User: A tyrosine sits just ahead of the first active-site cysteine in Glutaredoxin-C1 from Arabidopsis thaliana, and this antibody Fv is modelled around it.

Target: MGSMFSGNRMSKEEMEVVVNKAKEIVSAYPVVVFSKTYCGYCQRVKQLLTQLGATFKVLELDEMSDGGEIQSALSEWTGQTTVPNVFIKGNHIGGCDRVMETNKQGKLVPLLTEAGAIADNSSQL

Starting design: VH: EVQLVESGGGLVKPGGSLKLSCAASGFTFDFGWMSWVRQTPEKRLEWVAMIIYVDDKKYYPDSVKGRFTISRDNAKNTLYLQMSSLRSEDTAMYYCARLDGYSNFEYWGQGTLVTVSS VL: DIQMTQSPASQSASLGESVTITCLASQTILGELAWYQQKPGKSPQLLIYAADNLEDGVPSRFSGSGSGTKFSFKISSLQAEDFVSYYCQQTHKLPFTFGGGTKLEIK

What holds them together?

Model: All structures and effects here come from computation rather than experiment. Numbering is sequential along each chain, and residues without VH or VL belong to the target. That tyrosine, Y38, lies in a loop, against VH M50, I52 and Y59 and VL L94 and F96. VH also reaches the helix beginning at G40, while VL E32 forms a salt bridge with K36.

User: What does VH V54→G + VL H92→D do?

Model: It is predicted to be severely damaging. In the starting design, VH V54 packs against Q43, and the backbone of VL H92 hydrogen-bonds to K36 and Y38. The variant has no reliable pose, so the cause is unclear and neither substitution is kept.

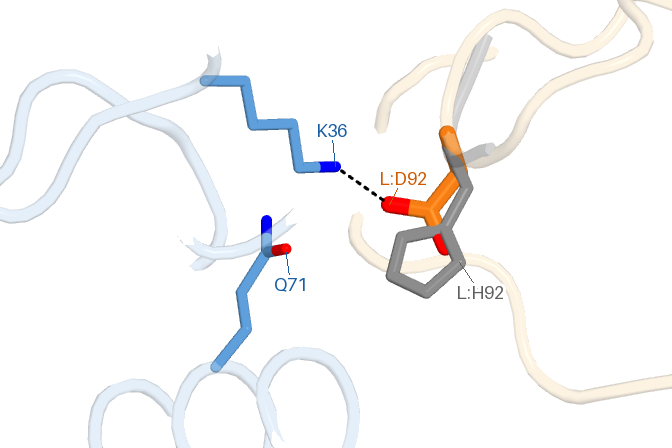
VL H92→D near K36 and Q71, with the old side chain gray, the new one orange and target residues blue. Only one of the repeated predictions is pictured each time, with dashes for its possible hydrogen bonds; the text goes by what most predictions agree on, which may be fewer bonds.

User: And VL Q27→H + H92→L?

Model: This also ranks far lower, again without a dependable pose. VL Q27 only grazes N8, so suspicion falls on VL H92, which both trials replace. Its side chain may position the hydrogen-bonding backbone, though neither trial isolates it.

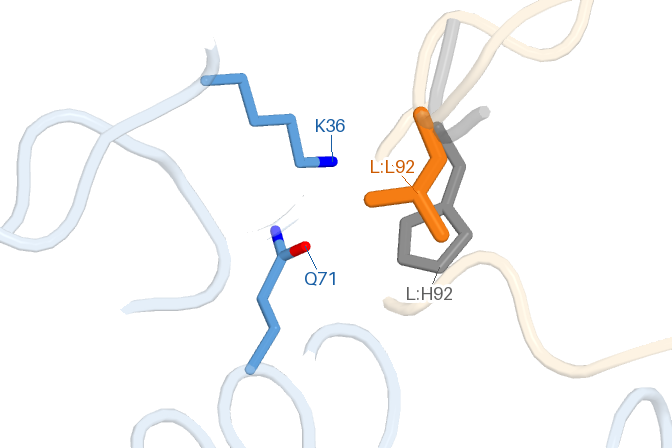
VL H92→L near K36 and Q71, overlaid on the earlier design's pose.

User: What about VL Q27→M alone?

Model: It is predicted to be tolerated, with no real gain. Methionine rests against G7 instead of brushing N8, a peripheral contact that seems to matter little. The starting design stays.

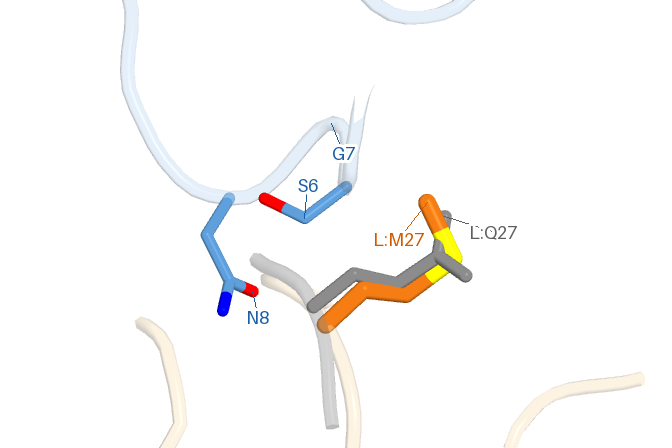
VL Q27→M beside S6, G7 and N8.

User: How does VH W33→H fare?

Model: It outperforms the start in silico and becomes the working design. Tryptophan in this CDR-H1 position hydrogen-bonds to the Y38 backbone and packs against C39, G40 and Q43, whereas histidine only skims Y38, C39 and G40. VH Y53, however, gains a hydrogen bond to Q47. Perhaps the smaller ring lets neighbouring CDR-H2 settle against the helix.

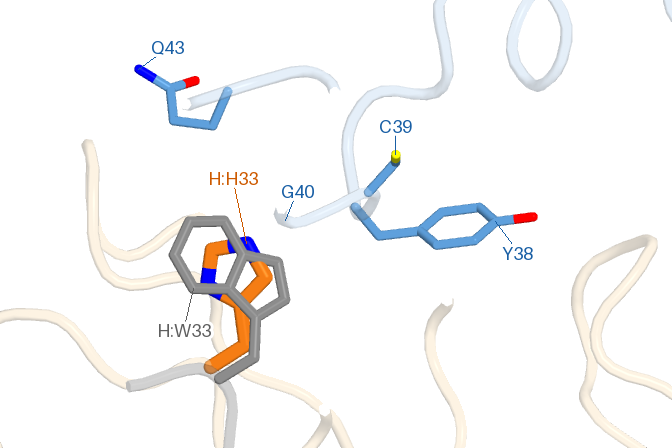
VH W33→H beside Y38, C39, G40 and Q43.

User: From there, VH H33→N + K57→R?

Model: Predicted affinity increases, and both substitutions enter the working design. Asparagine lightly touches Y38 and G40. Arginine keeps lysine's salt bridge with E63 and adds packing on T37, although VL L30 loses contact with T81. The broad guanidinium group may suit this spot, but the credit cannot be divided.

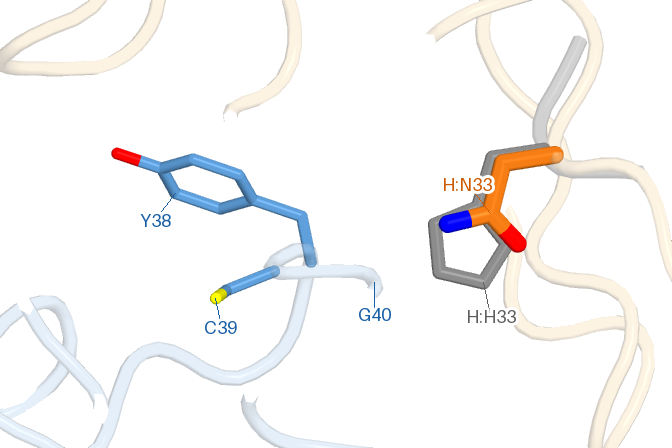
VH H33→N beside Y38, C39 and G40.

User: What happens with VH D30→T + F31→D?

Model: The pair is predicted to stabilize the complex and is carried forward. Neither original residue contacts the target consistently, nor does the threonine. The backbone of VH D31 now hydrogen-bonds to R44, and VH Y53 packs against Q43. A negative charge near R44 could help, as could a shift in the loop; neither substitution is tested alone.

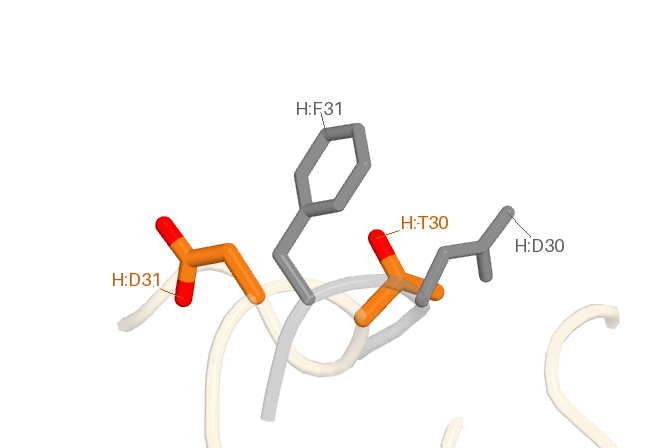
VH F31→D and D30→T, with no target residue close enough to draw.

User: How about VH R57→Q + VL G31→Y?

Model: That underperforms badly in silico and is dropped. Glutamine loses both the E63 salt bridge and the T37 packing. The tyrosine reaches T81, and VH S103 and VL T91 pick up contacts with Y38, but these do not compensate. The missing positive charge is a plausible cause, though the tyrosine's bulk may contribute.

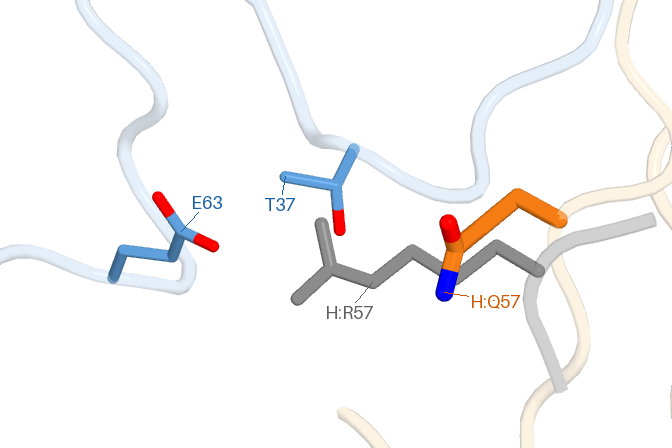
VH R57→Q near T37 and E63.

User: And VH Y102→R + VL L30→F?

Model: The ranking barely moves, so the working design stands. Arginine keeps tyrosine's packing on Y41 but loses T82. Phenylalanine extends leucine's contact with Q71 to S72 and T81, while VH Y59 slips off Y38. The gains and losses may cancel.

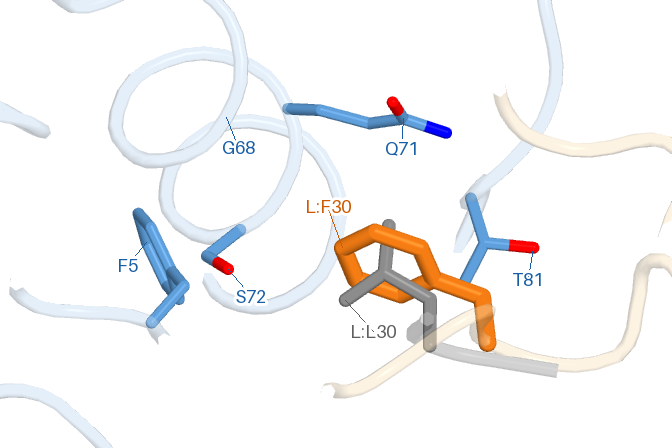
VL L30→F among F5, G68, Q71, S72 and T81.

User: What about VH G101→K + VL F96→A?

Model: Predicted affinity decreases sharply, and neither is kept. The glycine, in CDR-H3, bonds backbone to backbone with G40 and Y41, where a helix's first turn offers free amide groups. Lysine gives that up for packing on Y41 and a salt bridge with D97. Alanine loses phenylalanine's contact with Y38, and VH M50 leaves that ring too. Either loss could account for the drop.

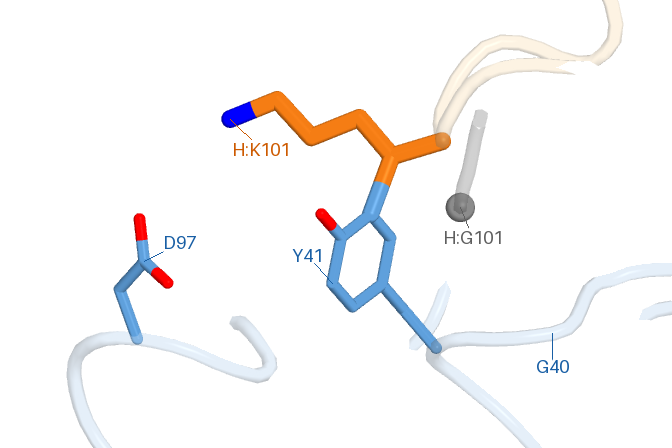
VH G101→K near G40, Y41 and D97.

User: And VH G101→M + VL L30→F?

Model: This is predicted to destabilize the complex greatly, so it is set aside. Methionine packs against G40 and Y41 without glycine's backbone bonds. Phenylalanine again covers Q71, S72 and T81, but VH R57 loses its E63 salt bridge and VH Y59 its Y38 packing. Since VL L30→F is tolerated in the earlier pairing, methionine is the likelier culprit: a side chain here probably holds the two backbones apart.

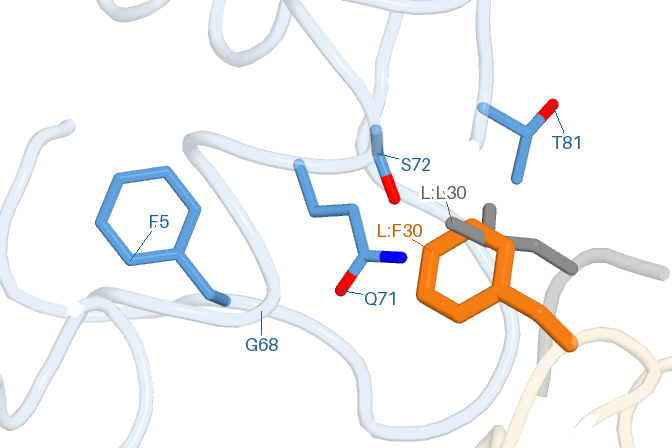
VL L30→F with F5, G68, Q71, S72 and T81 around it.

User: What does VL G31→K do?

Model: It is predicted to be neutral and is not adopted. Neither glycine nor lysine makes lasting contact with the target, so the added charge probably faces solvent.

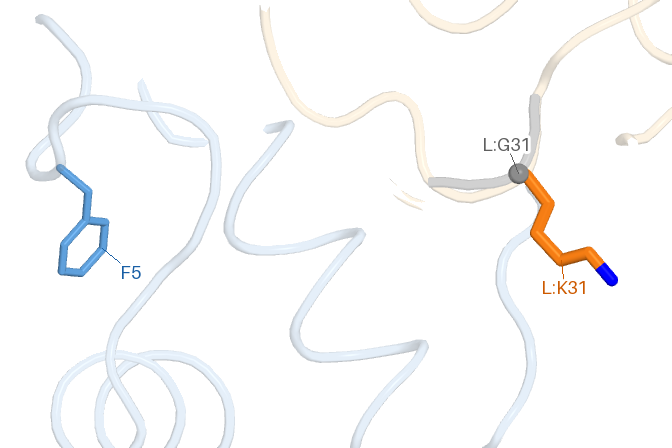
VL G31→K near F5.

User: And VH Y102→E?

Model: It ranks about level, leaving the working design unchanged. Glutamate, like arginine, still packs on Y41 and gives up T82. With either charge tolerated, neither the aromatic ring nor the T82 contact appears essential.

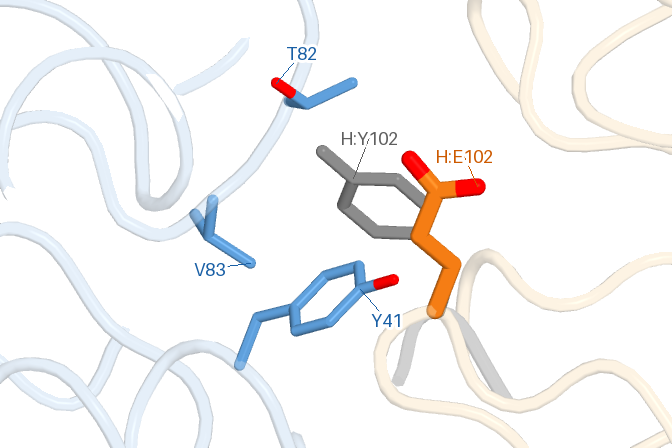
VH Y102→E near Y41, T82 and V83.

User: How does VH D31→Q + VL I29→Q do?

Model: It ranks lower and is discarded. The VH glutamine loses the backbone bond to R44, while VL position 29 has no stable target contact before or after. New contacts from VH S103 to Y38 and from the VL T28 backbone to G7 do not make up the difference. This fits a role for VH D31, but replacing the isoleucine could also unsettle CDR-L1.

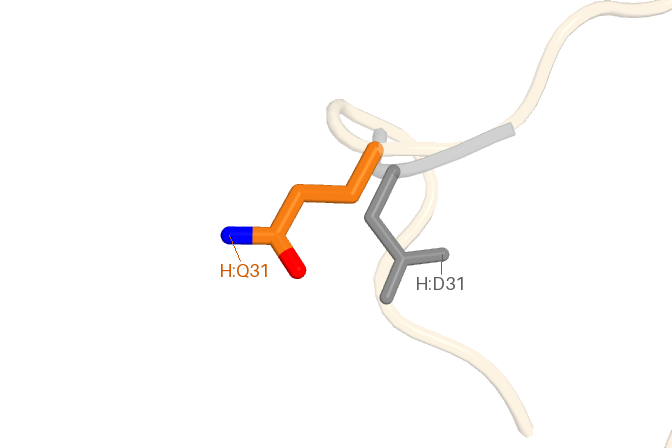
VH D31→Q, with no target residue near enough to show.

User: What about VL G31→Q + L94→F?

Model: Predicted affinity decreases, so the working design stays. Glutamine just brushes T81, where glycine makes no steady contact, and VL Q27 gains packing on G7. Phenylalanine packs on Y38 as leucine does, but VH Y59 loses its hold there. The larger ring may crowd the pocket, although the pairing leaves that uncertain.

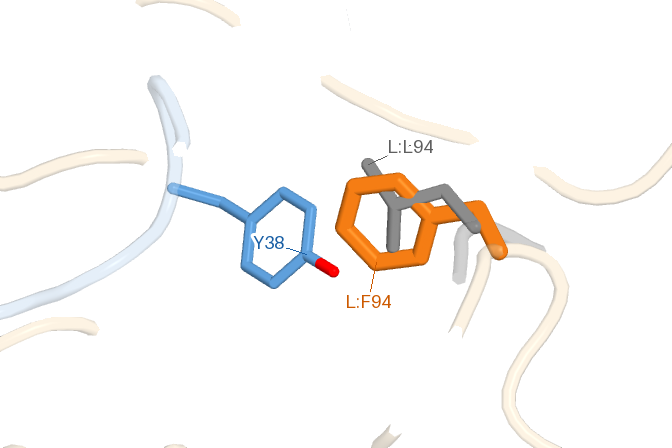
VL L94→F against Y38.

User: And VL K93→N + L94→I?

Model: These are predicted to be tolerated, without an advantage, and are not kept. Asparagine hydrogen-bonds to K36 and Y38, where lysine merely grazes Y38; the contacts do not explain why this brings no gain. Isoleucine preserves the Y38 packing, suggesting that an aliphatic side chain of leucine's size suffices.

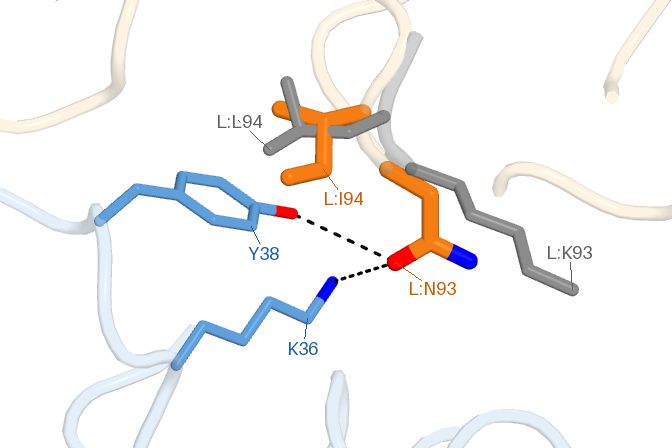
VL K93→N + L94→I beside K36 and Y38.

User: Which design comes out best overall?

Model: The one carrying VH D30→T + F31→D + W33→N + K57→R, with VL unchanged. It ranks far higher than the start and has a confidently predicted interface, in which VH N33 hydrogen-bonds to the Y38 backbone.

Final design: VH: EVQLVESGGGLVKPGGSLKLSCAASGFTFTDGNMSWVRQTPEKRLEWVAMIIYVDDRKYYPDSVKGRFTISRDNAKNTLYLQMSSLRSEDTAMYYCARLDGYSNFEYWGQGTLVTVSS VL: DIQMTQSPASQSASLGESVTITCLASQTILGELAWYQQKPGKSPQLLIYAADNLEDGVPSRFSGSGSGTKFSFKISSLQAEDFVSYYCQQTHKLPFTFGGGTKLEIK

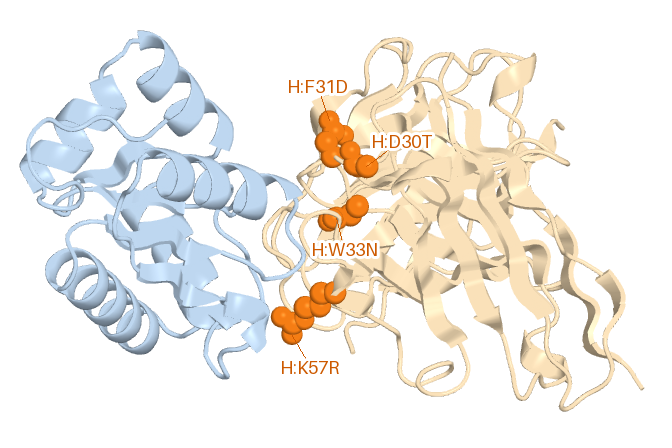
The whole final complex, with the target pale blue, the binder pale orange and side chains that differ from the start as orange spheres.

User: So what does this target want from a binder?

Model: The predictions favor enclosing Y38 with hydrophobic and aromatic side chains: VH M50, I52 and Y59, VL F96, and leucine or isoleucine at VL 94. Beside it, they prefer a smaller polar residue to tryptophan at VH 33, and glycine at VH 101 for backbone bonding to G40 and Y41.

Around that core, they favor a positive VH 57 facing E63, aspartate at VH 31 near R44, and VH Y53 and V54 along the Q43 helix. VL E32 and H92 hold K36 in the best model. VL 27 and VH 102 are more permissive, and extra peripheral contacts alone offer little.

The changes to avoid, all inferred from paired substitutions, are adding a side chain at VH 101, replacing VL H92, removing the charge at VH 57 or VH 31, and shrinking VL F96 or enlarging VL L94 around Y38.